Refining a nanobody against a bacterial nucleotidyltransferase domain

The target is a bacterial polymerase beta nucleotidyltransferase domain-containing protein, with the sequence: MKFDKAVLFGSYVAGRPEEYSDIDIGLFMDRLDDNVDYLKLMSSLYHVAMEIDVLIEPHLFIREEDKSGFGEEIEKKGVVIEENR

The starting binder is a nanobody, numbered sequentially rather than by an antibody scheme: EVQLVESGGGLVQPGGSLRLSCAASGFTLSSIGAAWFRQAPGKEREGVSGINTFSGRTYYADSVKGRFTISSDNAKNTVYLQMNSLRPEDTAVYYCARPGGFRGFRLSEGWYDYWGKGTLVTVSS

Predicted starting complex, target first:
Amino acid sequence: MKFDKAVLFGSYVAGRPEEYSDIDIGLFMDRLDDNVDYLKLMSSLYHVAMEIDVLIEPHLFIREEDKSGFGEEIEKKGVVIEENR
Amino acid sequence: EVQLVESGGGLVQPGGSLRLSCAASGFTLSSIGAAWFRQAPGKEREGVSGINTFSGRTYYADSVKGRFTISSDNAKNTVYLQMNSLRPEDTAVYYCARPGGFRGFRLSEGWYDYWGKGTLVTVSS
């Protein structure tokens, strides 16, 4: 609920070979919210993802923490699957 | 404030062992992937090993498989790299890194937003 965009990425992102074959879903938000239990949130997301496909891995991107710019690149180049304004 | 502090580096002879520690503060490791990178003089920084502390998945660069073991102690908020059968080519500054947000690991340097200052490992006769 605290994220405003979901993006499919992984094999779409140019980079070094990885030793996994995961389906990567990036969830984006601007900043951390102190009222949110992120451990519980991520546990729920992993459970839902594994029921759909055990290869799906959710990742939470915080734009305020994107010092490398990699999150911005994923947001621009990934396949948007959900966006909340 | 997110901080990563590496320790355990030093001088060791070929065939020896070292255990590196990465103490994390300002966040809880149990929900975030972490990785070790290294940079030898004159070379680009390369991924060595990573762990998704939530799922338990681990990764090793081919050059260190069978010799290095990554692990975590979530109660101590610390990630370890056990390095055995060390070789001169393992000489480098070793860095601990984590991504921004709550994400697993990848060995791409750009995946990571927070870096430690590094600990020097020298493997030499």
């Amino acid at each position: 609920m605290k994220f405003d965009k979901a993006v499919l990425f992984g094999s779409y992102v140019a980079g070094r070979p990885e030793e996994y074959s995961d389906i990567d879903i990036g969830l984006f938000m601007d900043r951390l919210d102190d009222n949110v239990d992120y451990l519980k949130l991520m546990s729920s997301l992993y459970h839902v993802a594994m029921e759909i496909d055990v290869l799906i891995e959710p990742h939470l991107f915080i734009r305020e923490e994107d010092k490398s710019g990699f999150g911005e690149e994923i947001e621009k180049k990934g396949v948007v699957i959900e966006e909340n304004r | 404030e997110v901080q990563l502090v590496e320790s355990g580096g030093g001088l060791v002879q070929p065939g020896g062992s070292l255990r590196l520690s990465c103490a994390a503060s300002g966040f809880t490791l149990s929900s975030i992937g972490a990785a070790w990178f290294r940079q030898a003089p004159g070379k680009e920084r390369e991924g060595v090993s990573g762990i998704n502390t939530f799922s338990g998945r681990t990764y090793y660069a081919d050059s260190v498989k069978g010799r290095f073991t990554i692990s975590s102690d979530n109660a101590k908020n610390t990630v370890y790299l056990q390095m055995n059968s060390l070789r001169p080519e393992d000489t480098a500054v070793y860095y601990c890194a984590r991504p921004g947000g709550f994400r697993g690991f990848r060995l791409s340097e750009g995946w990571y937003d927070y870096w430690g200052k590094g600990t020097l490992v020298t493997v030499s006769s």

The site on the target comprises a helical face (Tyr38, Leu39, Met42, Tyr46), a strand running from Glu57 to Ile62, and a polar loop from Glu65 to Ser68, followed by Phe70. The binder's CDR2 meets the helix, while CDR3 covers the strand and loop. All structures here are computed, so every effect on binding is a prediction, not a measurement. Each mutant is built on and compared with the template, the best design so far.

The first mutant, Phe54Val with Gly100Ala and Arg103Gly, is predicted to have reduced affinity for the target. In the template, Phe54 of CDR2 rests on target Ser43 and Tyr46. In CDR3, Gly100 grazes target Glu65, and Arg103 lies along target His59, Leu60 and Phe61. The mutant cannot be placed reliably, perhaps because valine and glycine offer less packing surface.

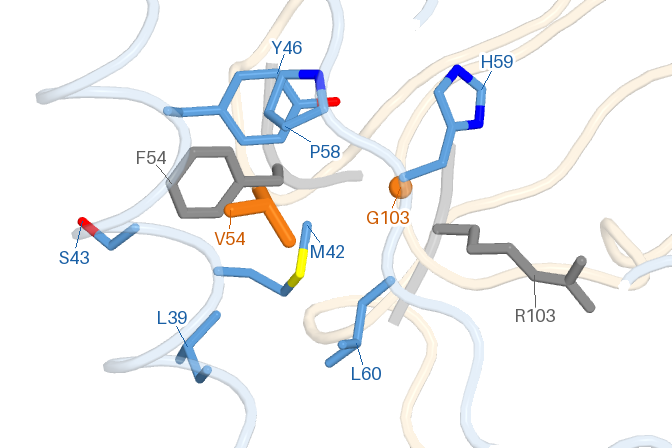
Arg103Gly and Phe54Val near target Tyr46, His59 and Leu60, with old side chains gray, new ones orange and target residues blue. Only one of the repeated predictions is pictured each time, with dashes for its possible hydrogen bonds; the text goes by what most predictions agree on, which may be fewer bonds.

Set against the template, the CDR3 mutant Arg98Met, Arg103Gly and Asp113Ser is a weaker predicted binder. Arg98 normally forms a salt bridge with target Glu65, and Asp113 hydrogen-bonds to target Lys67 and Ser68. Methionine cannot pair with a charge and serine has less reach, but with Arg103 also gone and no dependable pose, the cause is unresolved.

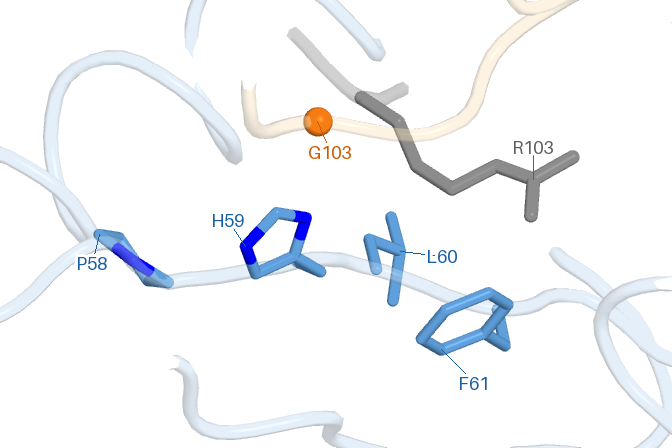
Arg103Gly beside target His59, Leu60 and Phe61.

In terms of predicted binding, Phe54Glu with Phe102Tyr and Gly104Ala is a step backward. In CDR3, Phe102 nestles among target Tyr38, Met42 and Leu60, and the backbones of Phe102 and Gly104 bond to target Leu60 and His59, respectively. The mutant's position is uncertain. Added bulk may disturb this close fit, or glutamate may suit the helix poorly.

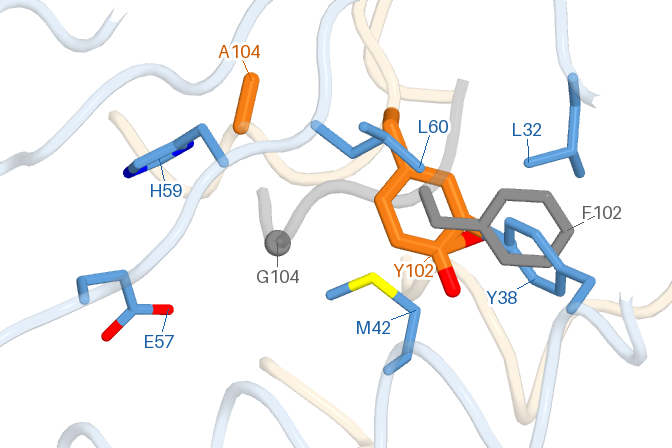
Phe102Tyr and Gly104Ala near target Tyr38, Met42, His59 and Leu60.

Combining Tyr59Asn, Phe102Val and Asp113Arg is expected to lower affinity. The binder's Tyr59, in CDR2, has no lasting contact to lose. Although no clear complex emerges, valine probably underfills the hydrophobic patch around Phe102, and arginine cannot accept hydrogen bonds as Asp113 does.

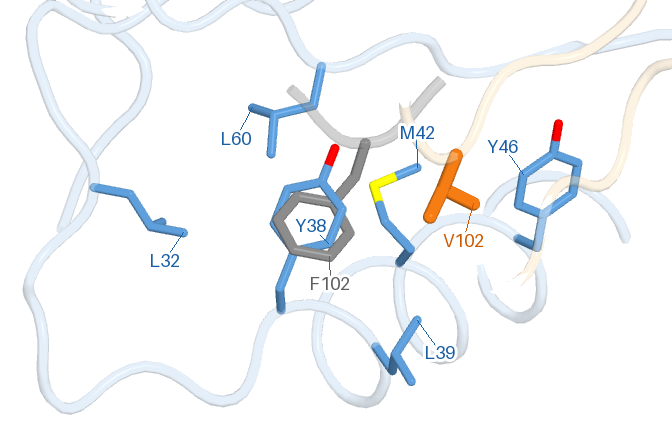
Phe102Val among target Tyr38, Met42 and Leu60.

The Ser31Arg mutant is modelled as a weaker binder than the template. Ser31, in CDR1, only brushes target Leu39, and the mutant has no well-defined pose. A long, charged side chain may be unwelcome beside that leucine.

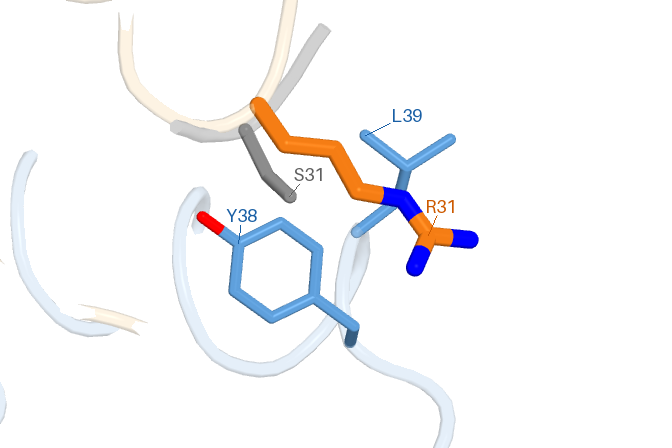
Ser31Arg near target Tyr38 and Leu39.

For predicted binding, Leu29Gln is an improvement over the template. Leu29 in CDR1 makes no consistent contact, whereas glutamine hydrogen-bonds to the backbone of target Val36 and Tyr38 and leans on Tyr38. Its amide appears to satisfy exposed backbone groups where the helix begins, outweighing the loss of the binder's Arg98 salt bridge to target Glu65. This mutant becomes the template.

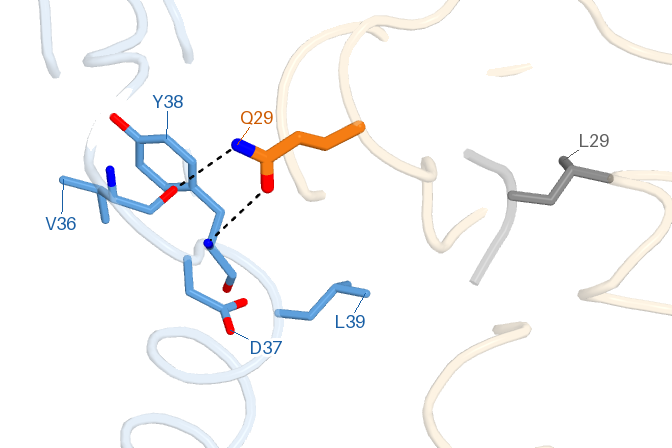
Leu29Gln beside target Val36, Asp37 and Tyr38, with the old binder laid onto the new pose.

Together, Phe27Arg, Gly110His and Tyr114Phe enhance computed affinity. Phe27 in CDR1 has no regular partner, but arginine reaches target Leu32 and restores a salt bridge to target Glu65. In CDR3, His110 keeps glycine's backbone bond to target Ser68 and adds ring packing on Phe70, while Phe114 extends tyrosine's contact with target Lys67 to Glu65. Elsewhere, binder Ile32 meets target Tyr46, and binder Asn52 loses its bond to target Glu57. Any of the changes could explain the gain, and all are carried forward.

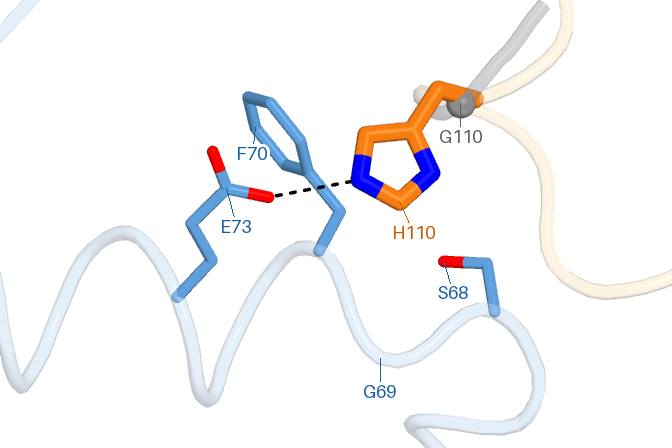
Gly110His near target Ser68 and Phe70.

Compared with this template, the CDR3 mutant Gly101Arg, Phe102Gly and Trp111Phe is predicted to bind far more weakly. The Gly101 backbone bonds to target Glu65, Phe102 fills its hydrophobic patch, and Trp111 covers target Phe9, His59 and Phe70. Deleting one ring and shrinking another plausibly strips the core of the interface, though no trustworthy pose is available to confirm it.

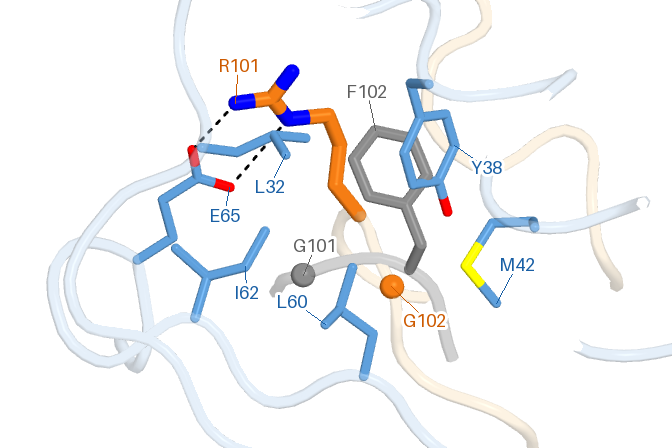
Phe102Gly and Gly101Arg near target Tyr38, Met42, Leu60 and Glu65.

The CDR2 mutant Asn52Asp, Phe54Leu and Tyr59Asp is a step forward in predicted binding. Asp52 retains asparagine's hydrogen bond to target Tyr46 and now also packs against it. Leu54 stays on target Tyr46 but trades Ser43 for Met42, a more natural hydrophobic partner. Asp59, like the tyrosine, makes no persistent contact. Binder Ile32 also reaches target Met42 and binder Arg57 pairs with target Glu57, although His110 loses its bond to target Ser68. The changes enter the template together, their separate contributions unknown.

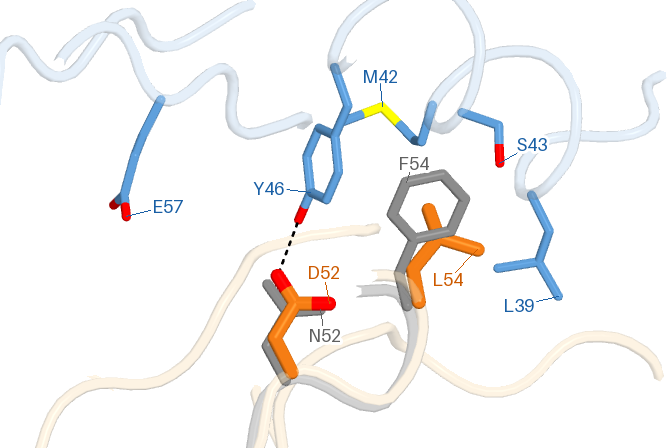
Phe54Leu and Asn52Asp near target Met42, Ser43 and Tyr46.

Tyr112Arg is predicted to reduce affinity sharply. This CDR3 tyrosine scarcely meets target Ser68, so its contacts do not explain the loss or the mutant's uncertain placement. It may instead support the shape of its own loop.

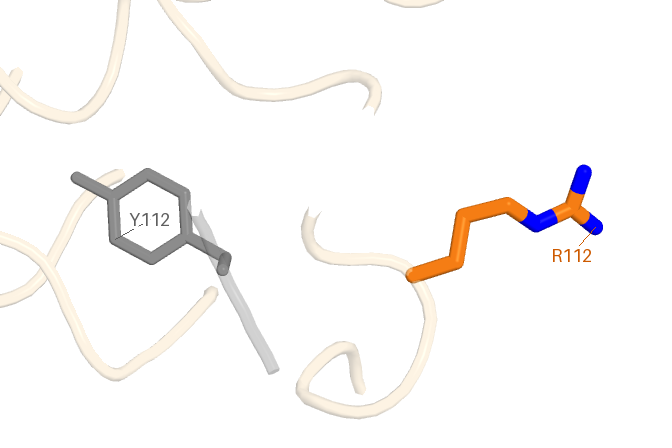
Tyr112Arg laid onto the earlier design's pose, with no target residue close enough to draw.

Relative to the template, Asp52Glu with Leu54Ser and Gly100Asp is a much weaker computed binder. With no settled pose, several explanations remain open. Glutamate may overshoot target Tyr46, serine gives up leucine's hydrophobic cover of Met42, and aspartate puts a negative charge where Gly100 skims the acidic target Glu65.

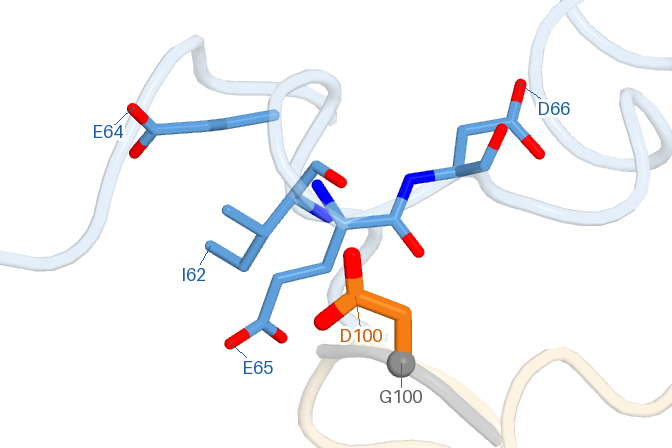
Gly100Asp, laid onto the earlier design's pose, near target Glu64, Glu65 and Asp66.

In modelled binding, Phe102Tyr with Asp113Glu and Phe114Tyr falls behind the template. Tyr102 keeps its backbone bond and most of its packing but loses target Met42. Glu113 preserves the loop hydrogen bonds and remains near the like charge of target Asp66, without packing on it. Tyr114 leaves target Lys67 and only grazes Glu65. Binder Trp111 gains target Phe61, but Gln29 loses its backbone bonds to target Val36 and Tyr38, suggesting that small additions can shift distant contacts.

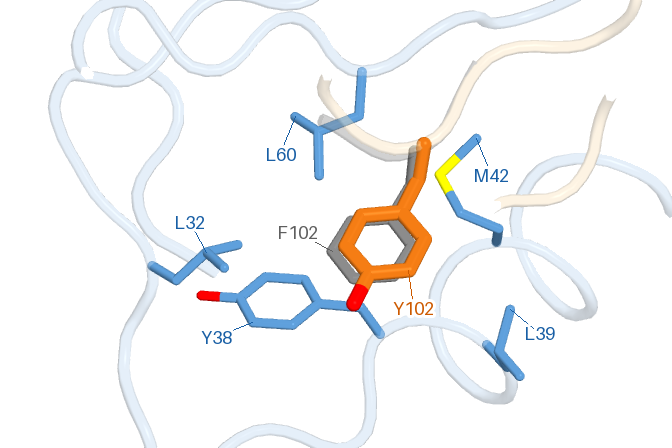
Phe102Tyr among target Leu32, Tyr38, Met42 and Leu60.

Combining Gly101Tyr, Phe102Tyr and Phe114Tyr greatly reduces predicted affinity. Tyr101 presses on target Glu65 in place of glycine's backbone bond, Tyr102 loses target Leu32 and Met42, and Tyr114 disengages. Binder Ile32 picks up target Leu39, but the same Gln29 bonds disappear. The previous mutant shares both phenylalanine changes and suffers less, which hints that bulk at position 101 is costly, although the two also differ at 113.

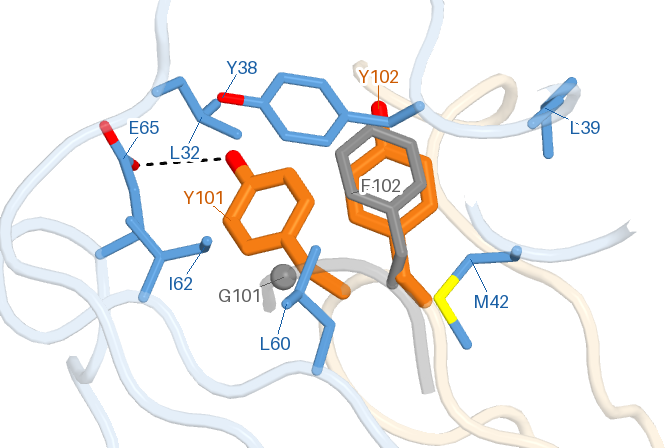
Phe102Tyr and Gly101Tyr near target Tyr38, Leu60 and Glu65.

Arg103Gly alone gives a far weaker predicted binder than the template, with no reliable pose. Arginine's contacts with target His59, Leu60 and Phe61 involve packing rather than a salt bridge. Its long side chain therefore seems to serve as a surface along the strand, and glycine may also loosen the loop.

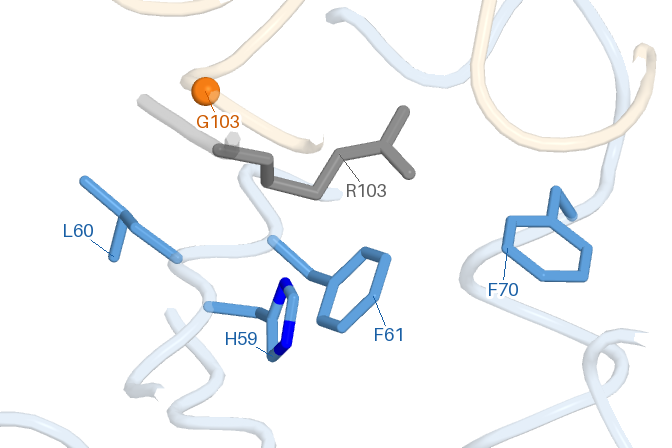
Arg103Gly beside target His59, Leu60, Phe61 and Phe70.

For predicted binding, Gln29Val with Arg103Phe and Phe114Tyr is a large step backward. Valine cannot reproduce glutamine's side-chain hydrogen bonds, a rigid ring may not follow the target strand as arginine does, and tyrosine adds a hydroxyl beside target Glu65 and Lys67. The complex is too uncertain to separate these effects.

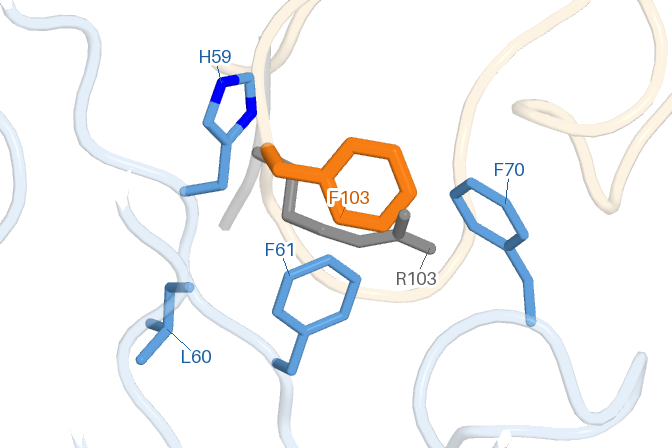
Arg103Phe beside target His59, Phe61 and Phe70.

Leu54Ile with Arg103His and Leu107Tyr is expected to lower affinity severely, and again yields no convincing pose. Isoleucine branches closer to the backbone and may fit target Met42 and Tyr46 less well, while histidine lacks arginine's reach along the strand. Leu107, in CDR3, has no stable target contact to explain an effect.

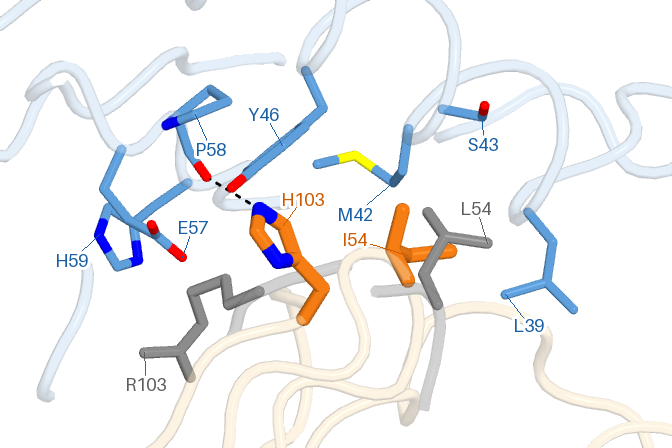
Arg103His and Leu54Ile near target Met42, Tyr46 and His59.

The best design carries Phe27Arg, Leu29Gln, Asn52Asp, Phe54Leu, Tyr59Asp, Gly110His and Tyr114Phe. Its interface is confidently modelled, and it is predicted to bind far better than the starting nanobody.

Its sequence is: EVQLVESGGGLVQPGGSLRLSCAASGRTQSSIGAAWFRQAPGKEREGVSGIDTLSGRTDYADSVKGRFTISSDNAKNTVYLQMNSLRPEDTAVYYCARPGGFRGFRLSEHWYDFWGKGTLVTVSS

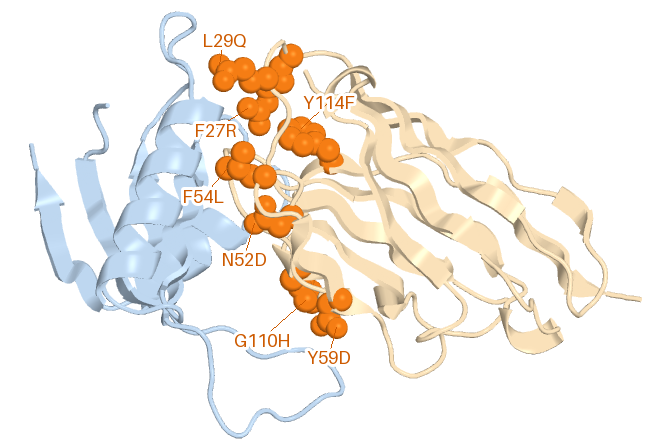
The whole final complex, with the target pale blue, the binder pale orange and side chains that differ from the start as orange spheres.

The predictions favor a CDR3 core in which Phe102 fills the target's Tyr38, Met42 and Leu60 patch, the long Arg103 follows the strand, and Trp111 and His110 cover target Phe70. Glycines at binder positions 101 and 104 contribute backbone bonds. Around this core, they favor an amide at 29 for the start of the target helix, with Asp52 and Leu54 against target Tyr46. Binder arginines at 27, 57 and 106 meet the target's acidic Glu65, Glu57 and Asp24, while Asp113 and Phe114 hold its polar loop.

Single changes give the firmest predictions, supporting Gln29 and Arg103 and arguing against arginine at 31 or 112. Combined changes suggest, less certainly, avoiding smaller side chains at 102 and 111, polar or beta-branched ones at 54, added bulk at 100 and 101, and tyrosine at 102 or 114.